# Fitting a helical minibinder to a MoaD/ThiS family protein

We begin with a helical minibinder of 75 residues that has no well-defined place on its target, a MoaD/ThiS family protein from the TACK group of archaea.

The starting design: SEEEEEAEDLLKEVRKHLKSSLKLLKKNKDKVTKEELIDEANKVIKIVLKQNPDDEVYKKLAKLFYEFVKEIEKQ

The target: MQVKVRAFGELAKVLGREITLDVPTGSTVGDLLAKLGKGEKLVWEAASGDYQEQRLIILLGGLNIQFLNKEKTKLNDGDTVSLLPPAGGG

This is the structural model for those sequences.
Amino acid sequence: MQVKVRAFGELAKVLGREITLDVPTGSTVGDLLAKLGKGEKLVWEAASGDYQEQRLIILLGGLNIQFLNKEKTKLNDGDTVSLLPPAGGG
Amino acid sequence: SEEEEEAEDLLKEVRKHLKSSLKLLKKNKDKVTKEELIDEANKVIKIVLKQNPDDEVYKKLAKLFYEFVKEIEKQ
């Protein structure tokens, strides 16, 4: 199945602003992040942060996955996942 | 106009986020609080402003946030 990933900030510089990925049917947001992290160290570091304020904000169809099933949230074909790095100091 | 396209793309993302958040509150009051959704919306908006610190983007985001809080408080 195909999932669209939209990246912002520093992640956009690494991933591009929008990419389409093929993932197995039944894949979760966690599976998607792991696939992206294998290709890009910055994505993995952002997604695996230990602090809530420093974690990547991940939106599925505009909704933060913290209000869904977090990394276990299932993806559907044609879903859009938005990756927003946390606000950092200036 | 590449900068304008980025700003419009970011505004569209924020608009979608706020709409989805309001829908979640209306359907699932036990899962989320008004404060949690307002705090989350503020975090998303701050990230967008950091990436595009244009005055027009700021004004549009401030208007979106104001209207969002107004709708949230009605719930």

Every structure here, and the effect of every mutation, is inferred by computation rather than measured. In each round we compare a variant with the best design so far, which we call the working design.

## The first helix

We open with E13N in the binder's first helix, which produces looser predicted binding, so E13 stays. The mutation shortens the side chain and removes its charge, but neither version docks reliably, and we have no contacts to explain the loss.

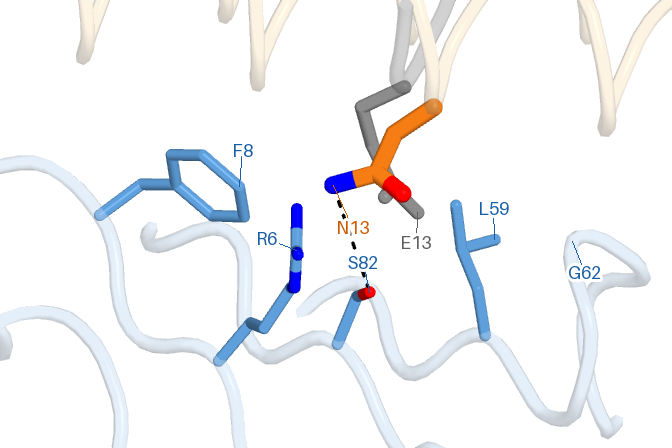
E13N with target R6, F8, L59 and S82, showing the old side chain in gray, the new in orange and target residues in blue. In every panel, a dashed line is a polar contact in that particular model; the text goes by what most predictions agree on, which may be fewer bonds.

The model suggests that D9E leaves affinity about where it was. The longer side chain keeps its charge, and the binder's placement remains uncertain. We keep D9.

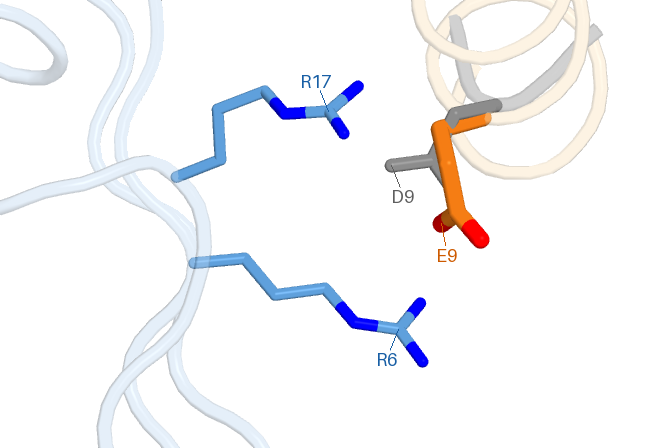
D9E with target R6 and R17.

With D9P, the binder is likely looser than the working design. Again there is no dependable pose, though proline may well disturb this helix because it lacks a backbone hydrogen-bond donor. We set it aside.

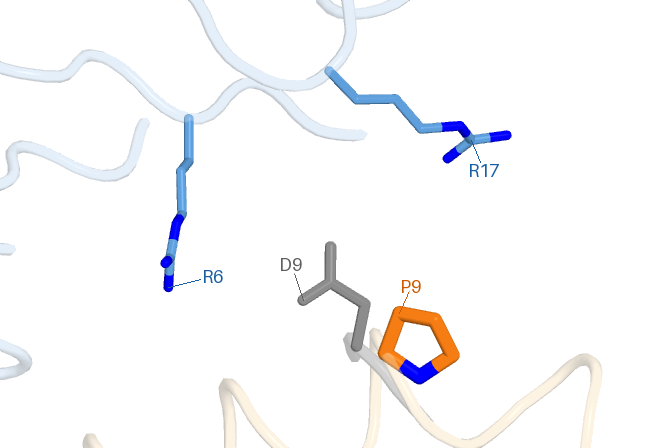
D9P with target R6 and R17.

## Around the target's F8 and P85

After Q51M, in the second helix, the binder is predicted to show a large gain in affinity. Now a defined pose appears, with M51 resting against target loop residues F8, G9 and P85. That nonpolar patch plausibly suits methionine better than glutamine, whose amide is costly to bury. This variant becomes the working design.

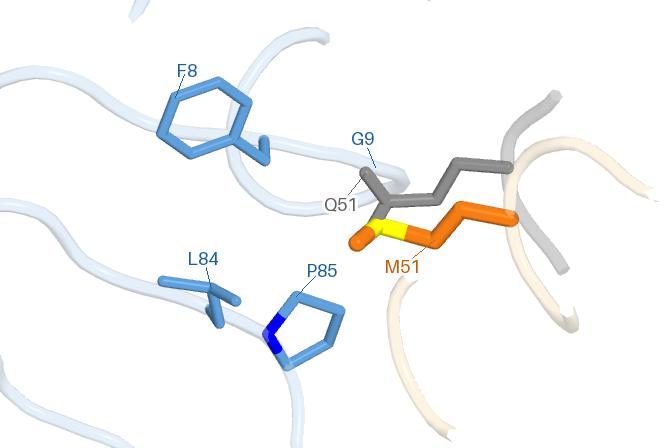
Q51M with target F8, G9, L84 and P85.

Versus the working design, E5P+L10F is probably the weaker binder by far. In the first helix, E5 forms a salt bridge with target R17 and L10 leans on target F8; with both replaced, the pose becomes uncertain. Proline could distort the helix, or phenylalanine could crowd the interface. We keep neither.

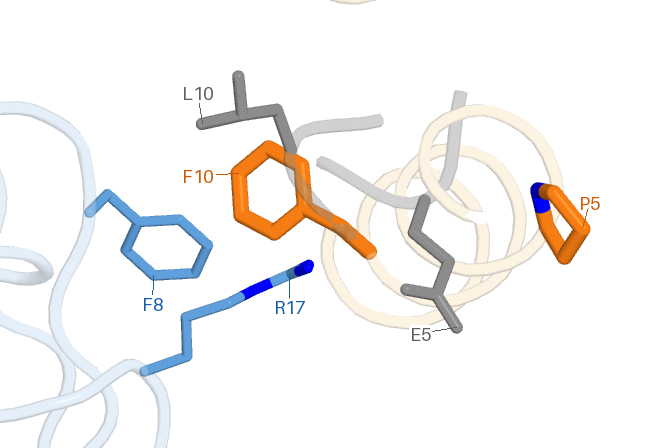
E5P+L10F laid onto the earlier design's pose, with target F8 and R17.

So, E2R+S21T+I47L against the working design: the variant is predicted to bind tighter. In the second helix, L47 retains isoleucine's contacts with target I57, L84, P86 and A87, and adds P85. Binder V44, K50 and M51 newly reach target I57, A87 and L84, respectively, although binder V32 leaves target F67.

In the first helix, position 21 still only grazes target L63, and R2 brings a like charge near target R17. Closer packing along the second helix is therefore a reasonable explanation, though no mutation is tested alone. All three carry forward.

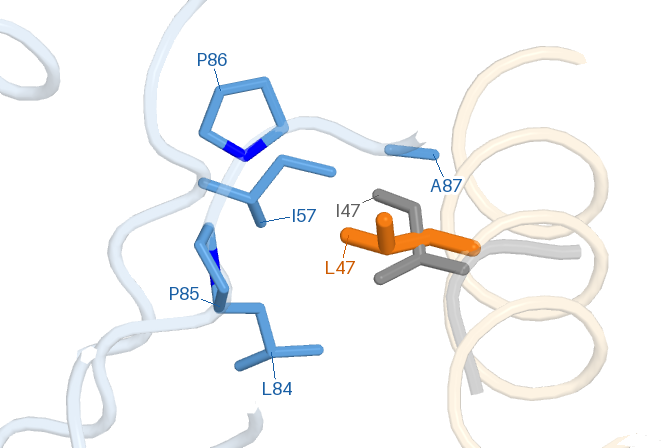
I47L with target I57, L84, P85, P86 and A87.

## Across the face of the first two helices

H17N produces much looser predicted binding. The histidine, in the first helix, lies against target L59 and hydrogen-bonds to the backbone of target G62. With asparagine, the binder has no settled position. Presumably the smaller amide cannot supply both the ring's packing and its reach, and we retain H17.

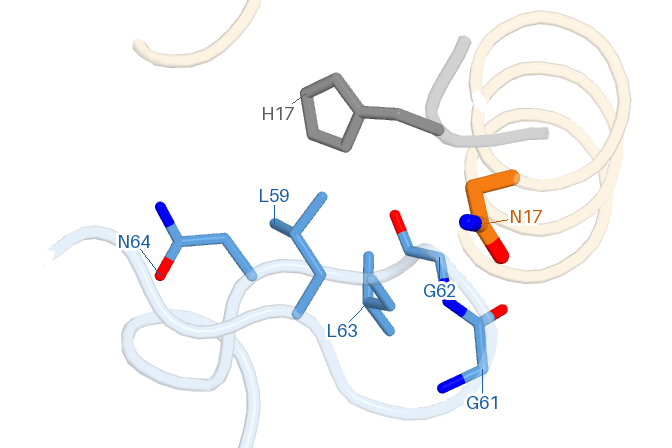
H17N laid onto the earlier design's pose, with target L59, G61, G62, L63 and N64.

The model suggests that D9N+L37F+K43S leaves affinity far lower than before. Binder position 9 trades a salt bridge with target R17 for a glancing contact with target F8. In the second helix, position 37 still meets target F67, now joined by binder V32, while position 43 has no lasting contact either way. These changes do not clearly explain so large a drop. We discard all three.

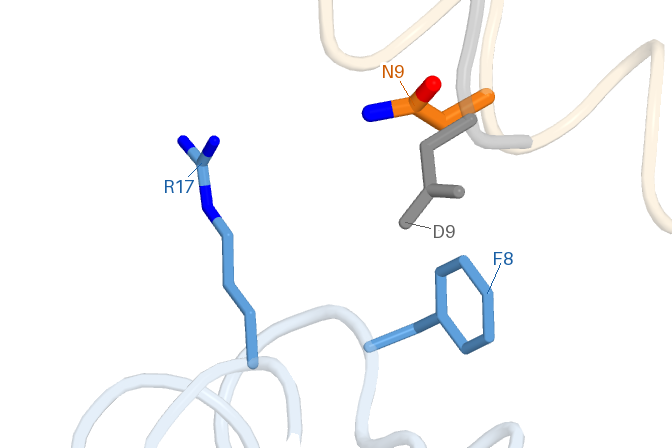
D9N with target F8 and R17.

With M51L, the binder is likely on par with the working design. Methionine touches target F8, L84 and P85, whereas leucine keeps only P85. Nonpolar character may thus matter more here than the exact contacts. We stay with M51.

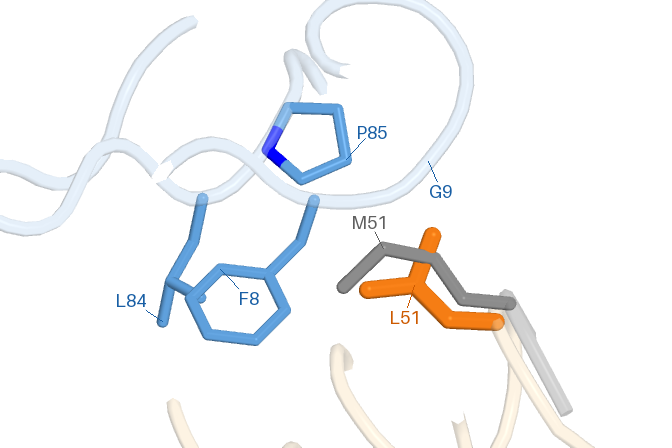
M51L with target F8, G9, L84 and P85.

## From the target's R6 to N64

After D9A+K16E+E40D, we expect a gain in affinity. Alanine gives up the salt bridge to target R17 and only brushes target F8, so that bridge appears dispensable. Where binder K16 lies against target G61 and G62, E16 just skims G62. In the second helix, D40 packs less against target N64 but preserves the hydrogen bond to it, along with the contact with target F67.

Meanwhile, binder E13 gains a salt bridge to target R6, although binder K12 also comes near that positive charge. Reversing the charge at position 16 may help accommodate the arginine, but we cannot divide the credit. We adopt all three mutations.

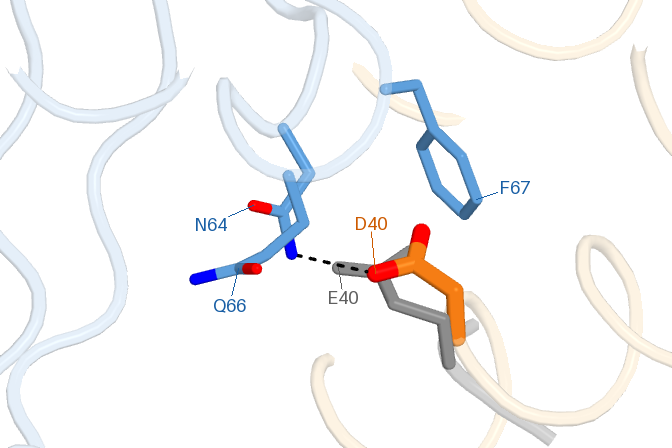
E40D with target N64, Q66 and F67.

Versus the working design, V32M+L37F+K50V is probably a much weaker binder. In the binder's loop, M32 rests on target F67, which valine hardly reaches. However, F37 loses leucine's contact with that ring, and V50 gives up most of lysine's contact with target A87. Those second-helix losses may outweigh the gain, and we carry nothing forward.

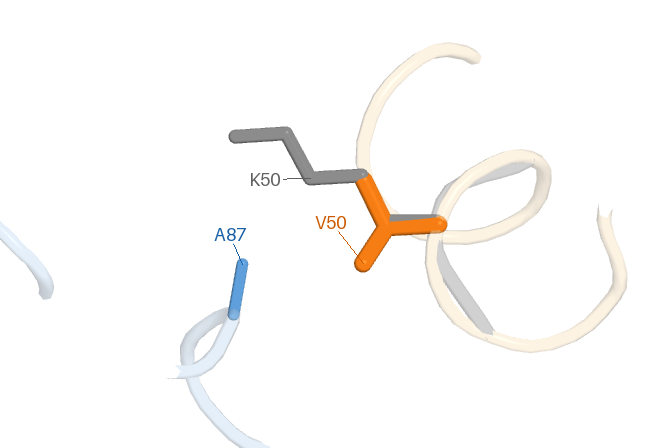
K50V with target A87.

So, E13D+L24I against the working design: predicted binding is far weaker. Binder E13 pairs with target R6, hydrogen-bonds to S82, and fits against F8, L59 and S82. Farther along the first helix, L24 covers target L63 and F67. The variant no longer docks reliably. Aspartate may be too short, or isoleucine's branching may fit poorly; we take neither.

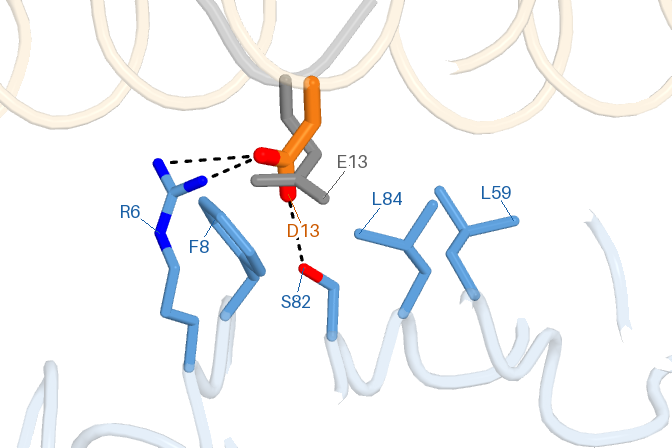
E13D with target R6, F8, L59, S82 and L84.

E6D produces roughly equivalent predicted binding. Near the start of the first helix, a faint contact with target R17 becomes a salt bridge. Pairing with this arginine again seems to count for little, and E6 stays.

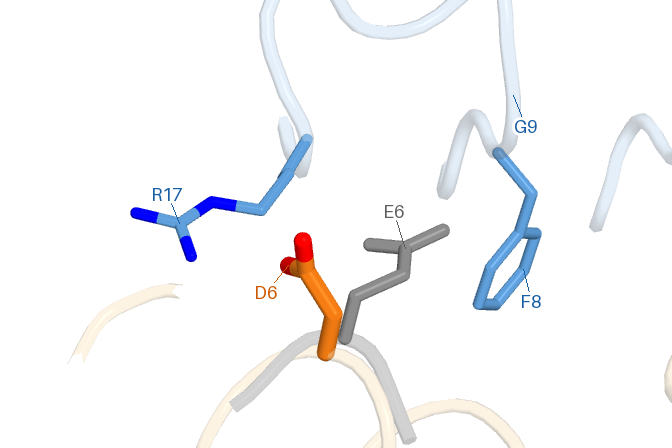
E6D with target F8, G9 and R17.

The model suggests that E13A leaves affinity lower than before. Alanine still touches target F8, but loses the salt bridge to R6, the hydrogen bond to S82, and the packing against L59 and S82. Binder D40 moves into closer contact with target N64 without making up the difference. This single mutation supports the idea that glutamate's reach and charge matter here, so we keep E13.

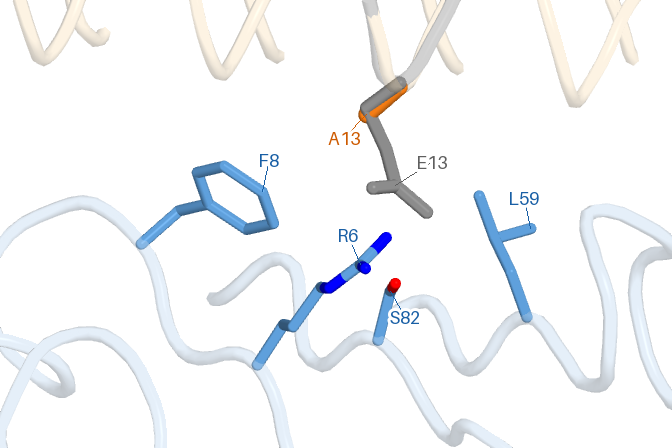
E13A with target R6, F8, L59 and S82.

## The target's F67 patch and the binder's third helix

With L37M+D40E, the binder is likely looser. M37 scarcely reaches target F67, where leucine sits against the ring. E40 keeps the hydrogen bond to target N64 and the contact with F67, and adds packing against N64. Elsewhere, binder V32 meets target F67, while binder E13 loses its packing on target S82. A poorer fit at position 37 could be responsible, but so could the longer acid. We drop both.

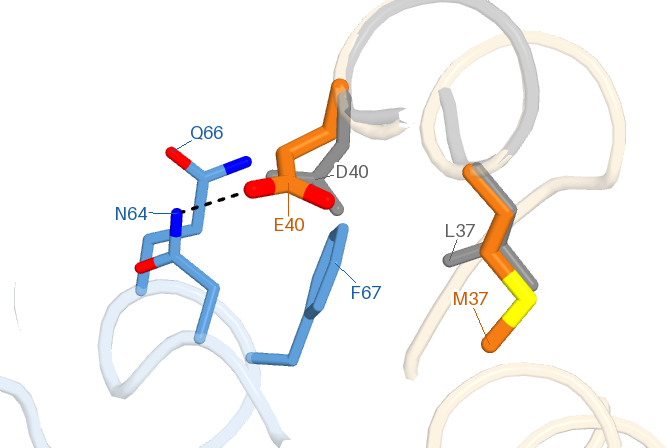
L37M+D40E with target N64, Q66 and F67.

After L24F+E56K, the binder is expected to gain affinity. F24 meets the same target residues as leucine, L63 and F67, while position 56, in the third helix, makes no consistent target contact before or after. The larger aromatic ring may cover this hydrophobic patch more fully, although the charge reversal could contribute indirectly. Both mutations enter the working design.

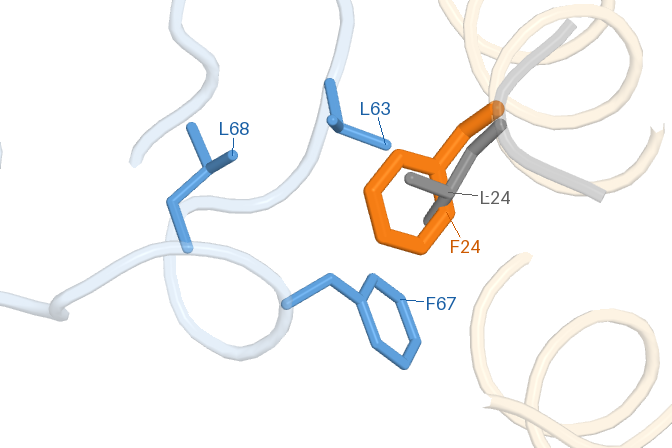
L24F with target L63, F67 and L68.

Versus the working design, F65I is probably an equally good binder. Neither side chain at this third-helix position holds a contact with the target, which fits the unchanged prediction. We leave F65 in place.

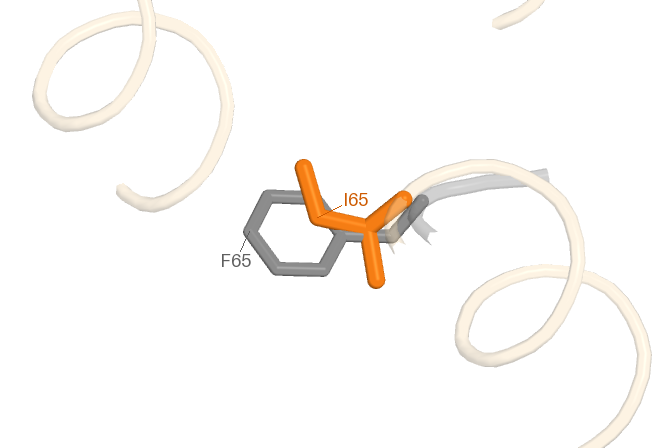
F65I, with no target residue close enough to be drawn.

## What this target wants from a binder

The best design overall carries E2R+D9A+K16E+S21T+L24F+E40D+I47L+Q51M+E56K. It has a well-defined modelled interface and is predicted to bind far more tightly than the start.

Its sequence: SREEEEAEALLKEVREHLKSTLKFLKKNKDKVTKEELIDDANKVIKLVLKMNPDDKVYKKLAKLFYEFVKEIEKQ

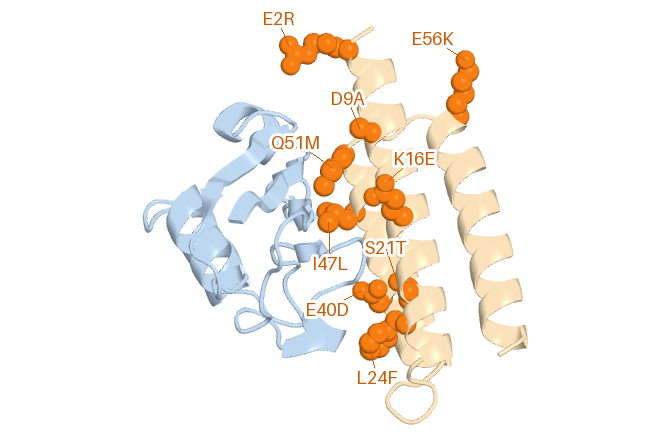
The whole final complex, with the target in pale blue, the binder in pale orange and the side chains that differ from the start as orange spheres.

The predictions favor nonpolar side chains over two patches of the target. At one, binder L10, V44, L47 and M51 cover target F8, I57 and the stretch from L84 to A87, with binder K50 at the edge. Methionine or leucine serves at position 51. At the other, binder F24, V32 and L37 gather around target F67, with F24 also reaching target L63.

Between these patches, the predictions favor polar groups with suitable reach: glutamate at binder position 13 for target R6 and S82, and histidine at 17 for target L59 and the G62 backbone. In the final model, binder E16 also pairs with target R6, binder S20 hydrogen-bonds to the target's G61 backbone, and binder D40 hydrogen-bonds to target N64. Salt bridges to target R17 appear optional.

The predictions argue against shorter side chains at binder positions 13 and 17, glutamine at 51, and proline in the first helix. They also suggest caution about replacing L37, although every loss involving that position comes with other mutations.